# Single changes to a minibinder against glutamyl-tRNA amidotransferase

The target is glutamyl-tRNA amidotransferase.

Target sequence: MIKTIKADLVTAMKEKNELKKSVLRMLIALLEKEKVEFKLETIDQLTKEQIITVIARMSKALDKEIEEYQKVNRTTEVQESEKLILGEYLPKQLTDEEIARYVVEIAESTKESGGKIGQAMQEISRQLRGKADMKKVSEMMKKRF

Starting binder sequence: MSKEELRKIFDEIFVALEKLIEGHFDYADEHGLDGNPESKQVANLLLEIQIAFDATQQFVMTQ

Computed backbone of the complex, before any changes:
Amino acid sequence: MIKTIKADLVTAMKEKNELKKSVLRMLIALLEKEKVEFKLETIDQLTKEQIITVIARMSKALDKEIEEYQKVNRTTEVQESEKLILGEYLPKQLTDEEIARYVVEIAESTKESGGKIGQAMQEISRQLRGKADMKKVSEMMKKRF
Amino acid sequence: MSKEELRKIFDEIFVALEKLIEGHFDYADEHGLDGNPESKQVANLLLEIQIAFDATQQFVMTQ
């Protein structure tokens, strides 16, 4: 996966795709930081799950930035494009039907153990990491509590 | 040397490195070297320089 990200950065450099260059450089910089956190020698030693976690964290930060920009009527096209670029490295996204199945199952399990929406959201976030829009998941989950 | 002066030096190197990378690809495109093994090796080396530079700046500036 790291080799693919590096190859795509070279392609973006060649094509002078300034936005993709910026996003992929930031991603690699965050992976270098993640490598240090896990006491690894190179980013090539990061697992696919670890890389997806970093990408999901970046995408969540962009979601927050988009939300803040919308509050002050700023355009969000750049941030949305950055999310699309990152989305190419994420696992296949779940359909609305598949998401709904997870929401129902986890909500029922959580309620049986006396849990609330906070516990259900924590568990579904863990299971669906990088596979679903967590804002959409949250909206669905609220309807079950 | 102050941290502000160090950041200025990183910014200057960033600009120069961007020009070098862009110049390499412009030269390769102009001379039809996109498939040339040595030109590809230069591109890979420039990529690694960029990655190392970004990492260096990141760690230095957060100390």

All structures and outcomes here come from computed predictions of the interface, not from measurements.

## Variant 1: E48W

Q: E48, on the binder's second helix, forms a salt bridge with target K6. What happens when it becomes tryptophan?

A: Predicted affinity falls sharply from that of the starting design, and the binder cannot be placed reliably on the target. Losing the charge pair, adding a bulky ring, or both could be responsible.

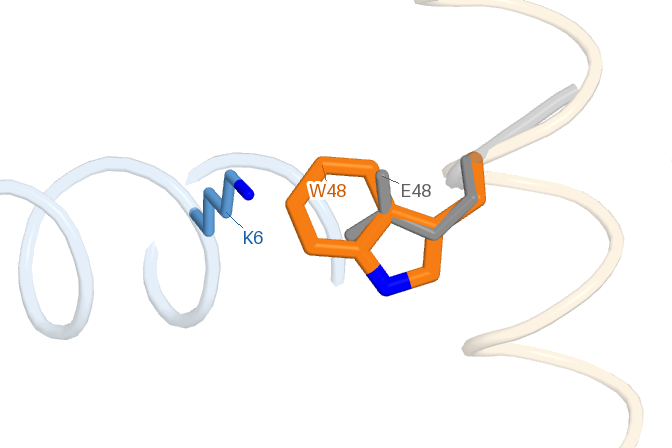
E48W laid onto the earlier design's pose near target K6, with the old side chain gray, the new one orange and the target's residues blue. Throughout, dashed lines are the polar contacts of just the one model drawn; a bond that most other predictions lack is treated as absent in the text.

## Variant 2: D54T

Q: Binder D54, also on the second helix, pairs with target R25 in a salt bridge. How does threonine compare?

A: This variant is a poorer predicted binder than the start, and its position on the target is uncertain. Threonine is similar in size but neutral, which suggests that the negative charge matters.

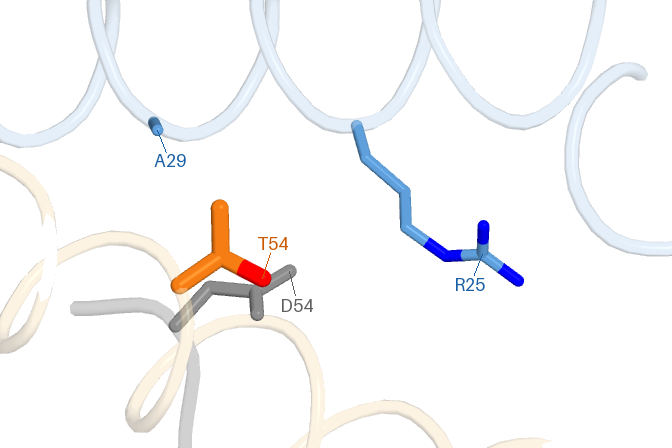
D54T with target R25 and A29.

## Variant 3: F25I

Q: F25, on the binder's first helix, rests against target V10, M13 and K14. What does isoleucine do there?

A: Predicted affinity is lower than at the start. No dependable bound structure emerges, but a shorter, branched side chain probably covers this patch less well than the ring, even though both are hydrophobic.

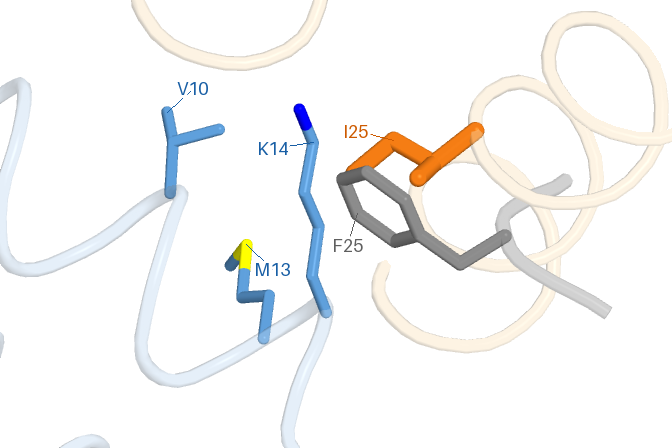
F25I with target V10, M13 and K14.

## Variant 4: E4K

Q: E4, early in the binder's first helix, has no lasting contact with the target. What follows from reversing its charge with lysine?

A: Predicted affinity is about the same, and the change is not kept. Lysine makes no consistent contact either, so the site is probably too distant for its charge to count.

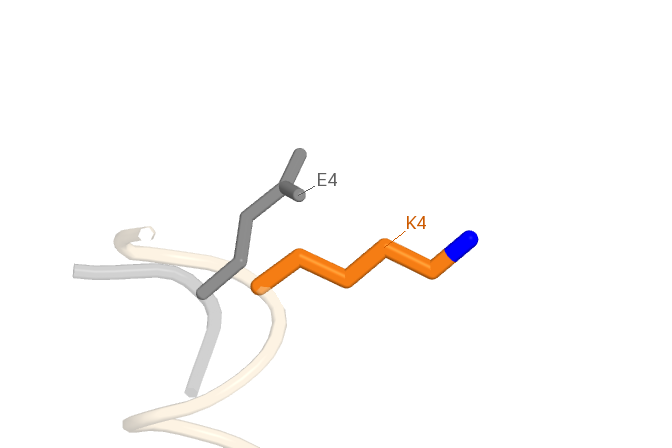
E4K, with no target residue near enough to draw.

## Variant 5: F25D

Q: Suppose binder F25, which lies against target V10, M13 and K14, becomes aspartate. How does the design fare?

A: It is a far poorer predicted binder than the start, with no well-defined placement. A short, charged side chain likely suits the nonpolar valine and methionine badly, even with a lysine nearby.

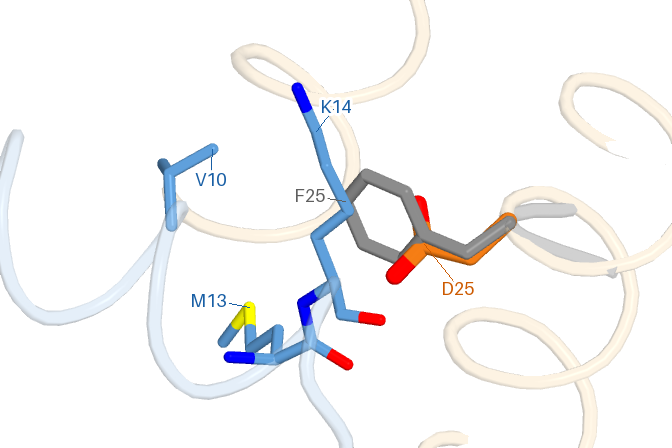
F25D laid onto the earlier design's pose, with target V10, M13 and K14.

## Variant 6: D54L

Q: Leucine replaces binder D54, the salt-bridge partner of target R25. Which way does the prediction move?

A: Predicted affinity falls below that of the start, and the model does not settle on a complex. Any packing that leucine offers apparently fails to replace the attraction to arginine.

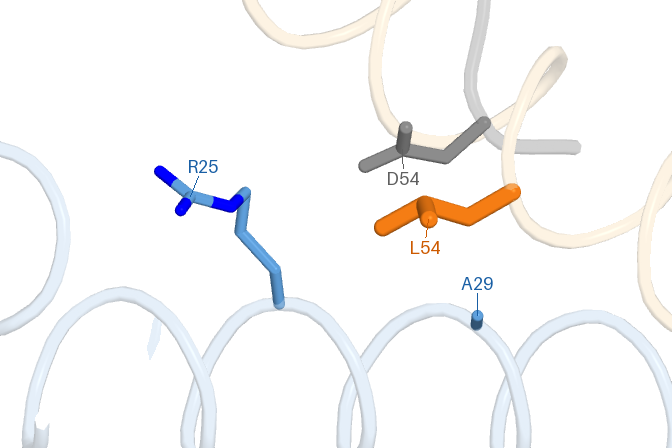
D54L with target R25 and A29.

## Variant 7: F25G

Q: Glycine removes the side chain with which binder F25 touches target V10, M13 and K14. What is the effect?

A: Predicted affinity is much lower than at the start, and the binding geometry is unresolved. Glycine presumably leaves the patch uncovered and may also loosen the helix. The milder loss with isoleucine fits a need for nonpolar bulk.

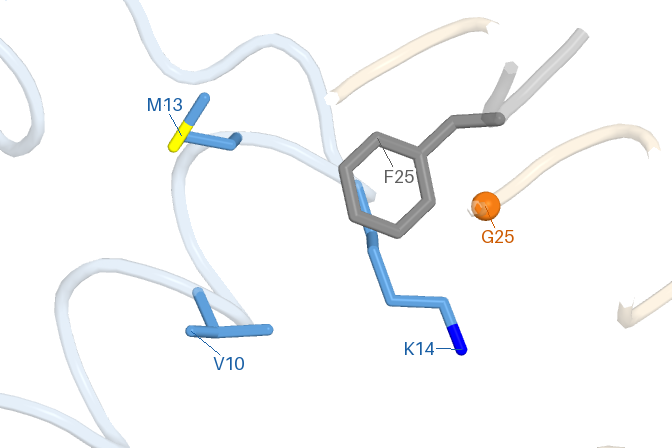
F25G with target V10, M13 and K14.

## Variant 8: Q50R

Q: Q50, on the binder's second helix, sits against target M13 and R25. What if it becomes arginine?

A: The result is a poorer predicted binder with no trustworthy placement, so the start remains the best design so far. Arginine may be too long for the space, or may be repelled by target R25 and nearby K21.

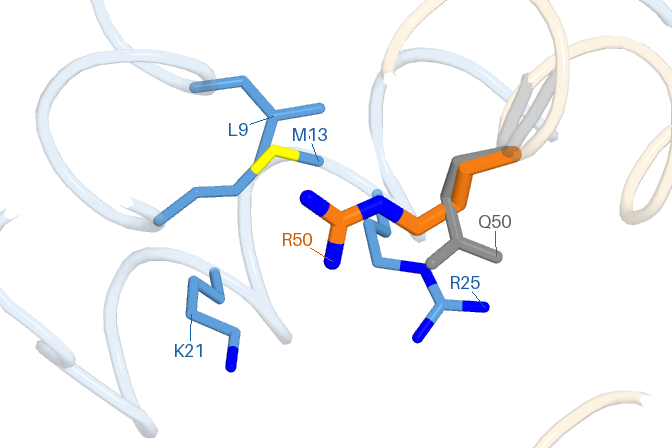
Q50R laid onto the earlier design's pose, with target L9, M13, K21 and R25.

## Variant 9: Q58L

Q: Q58, late in the binder's second helix, touches target A29 and hydrogen-bonds to its backbone. How does leucine compare?

A: Predicted affinity rises, and Q58L is carried forward. Leucine gives up the hydrogen bond but nestles against target A29, L30 and K33, and this broader nonpolar contact probably outweighs the loss. Elsewhere, binder D54 adds packing against target R25, while binder E22 leaves target K16 for a salt bridge with target K21.

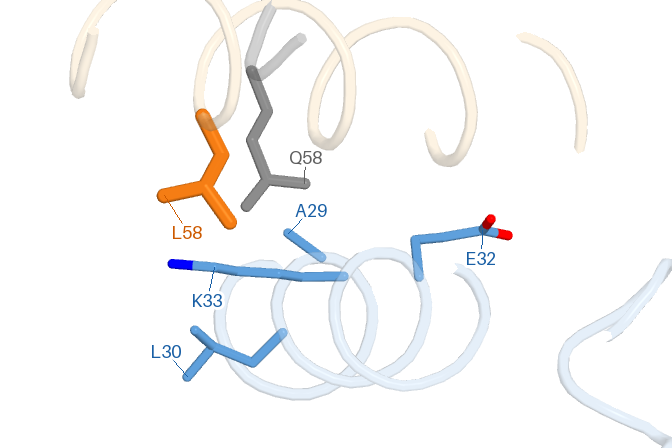
Q58L with target A29, L30, E32 and K33.

## Variant 10: D54V

Q: In the Q58L design, binder D54 both lies against target R25 and pairs with its charge. What does valine do here?

A: Predicted affinity falls far below that of the best design so far, and where the binder sits becomes unclear. The missing charge is again a likely cause, and valine's branching near the backbone is also unfavorable in helices.

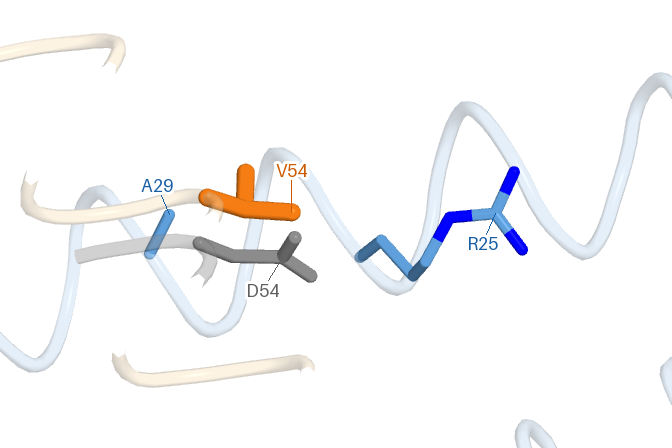
D54V with target R25 and A29.

## Variant 11: E22D

Q: Binder E22, on the first helix, now forms a salt bridge with target K21 but lies near the like charge of target E18. What comes of shortening it to aspartate?

A: The variant is a better predicted binder, making Q58L/E22D the best design so far. Binder D22 rests against target K16, with neither the bridge nor the close like charge. Reduced repulsion may help, but the contacts do not fully explain the gain, since others vanish too: binder E18's salt bridge and Q50's hydrogen bond to target R25, and binder I51's contact with target E32.

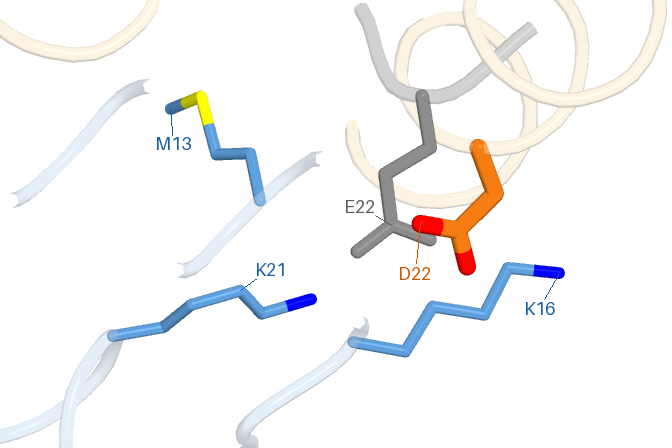
E22D with target M13, K16 and K21.

## Variant 12: F25D

Q: In the Q58L/E22D design, binder F25 still covers target V10, M13 and K14. How does aspartate fare in this setting?

A: Predicted affinity is lower, so F25 stays. Aspartate only grazes target K14, which points to lost nonpolar packing. Binder D22, L47 and Q50 also lose touch with target K16, K6 and M13, respectively. Binder E18 regains its bridge to target R25 and binder F59 reaches target E32, evidently without making up the difference.

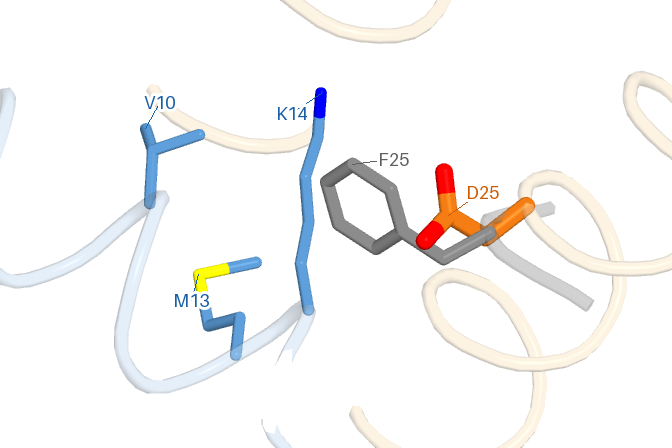
F25D with target V10, M13 and K14.

## Variant 13: L47W

Q: L47, on the binder's second helix, fits against target K6, L9 and V10. What happens with tryptophan in its place?

A: This is a much poorer predicted binder than the best design so far, and it yields no reliable complex. The large ring probably crowds a space that accommodates leucine.

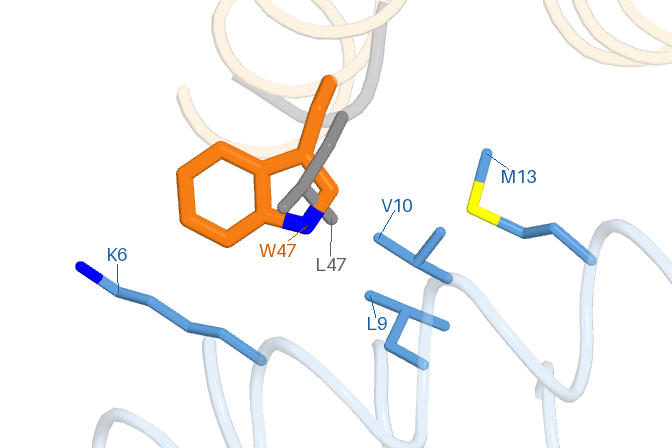
L47W with target K6, L9, V10 and M13.

## Variant 14: D54R

Q: Binder D54 still touches target R25 and forms a salt bridge with it. What does a change to arginine bring?

A: Predicted affinity falls steeply, and D54 is retained. The modelled binder adopts a different position, with its R54 bridging to target E65 and E82. Repulsion from target R25 plausibly disfavors the original arrangement, and the new salt bridges do not appear to compensate.

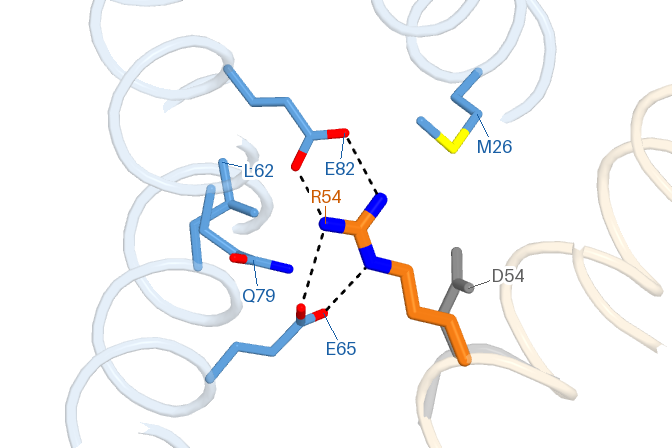
D54R with the old binder laid onto the new pose, showing target M26, L62, E65, Q79 and E82.

## Variant 15: F14Q

Q: F14, on the binder's first helix, leans on target R25. How does glutamine compare?

A: Predicted affinity is higher, and F14Q joins Q58L/E22D. Glutamine hydrogen-bonds to target R25, suggesting that a polar partner suits this side of the arginine better than an aromatic ring does.

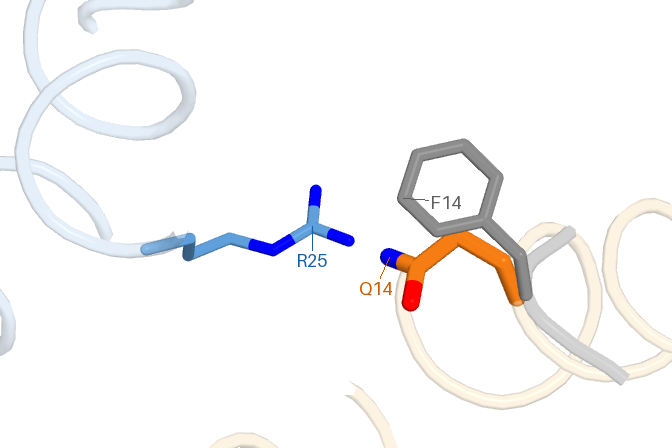
F14Q with target R25.

## Variant 16: D34E

Q: In the best design so far, binder loop residue D34 forms a salt bridge with target K14. What if it is lengthened to glutamate?

A: Predicted affinity is essentially unchanged, and D34 stays. Glutamate makes no persistent target contact, so this bridge probably contributes little, perhaps because it is exposed to water.

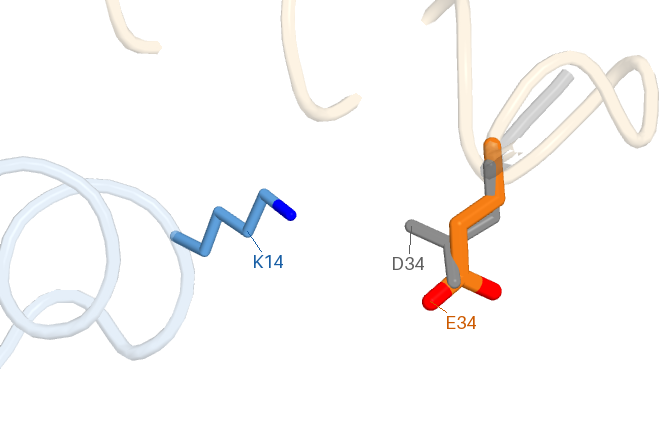
D34E with target K14.

## The final design

The best design overall carries F14Q/E22D/Q58L. It is a far better predicted binder than the start, and its interface is modelled with confidence.

Final binder sequence: MSKEELRKIFDEIQVALEKLIDGHFDYADEHGLDGNPESKQVANLLLEIQIAFDATQLFVMTQ

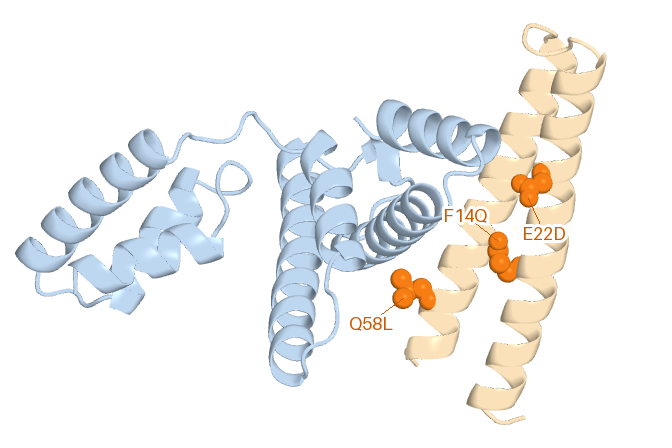
The whole final complex, with the target pale blue, the binder pale orange and the side chains changed by F14Q/E22D/Q58L as orange spheres.

## What this target wants from a binder

The predictions favor well-fitted nonpolar side chains at three binder positions: phenylalanine at 25 against target V10, M13 and K14; leucine at 47 against target K6, L9 and V10; and leucine at 58 against target A29, L30 and K33.

They also favor acidic or neutral polar partners for the target's basic residues. Binder D54, Q14 and Q50 surround target R25, and every replacement tried for D54 lowers predicted affinity. Binder E48 pairs with target K6, though only tryptophan is compared with it. At binder position 22, aspartate is preferred to the longer glutamate.

The predictions argue against smaller side chains at binder position 25, tryptophan at 47 or 48, loss of the acid at 54, and positive charge facing target R25 from 50 or 54. The changes tried at binder positions 4 and 34 make little predicted difference.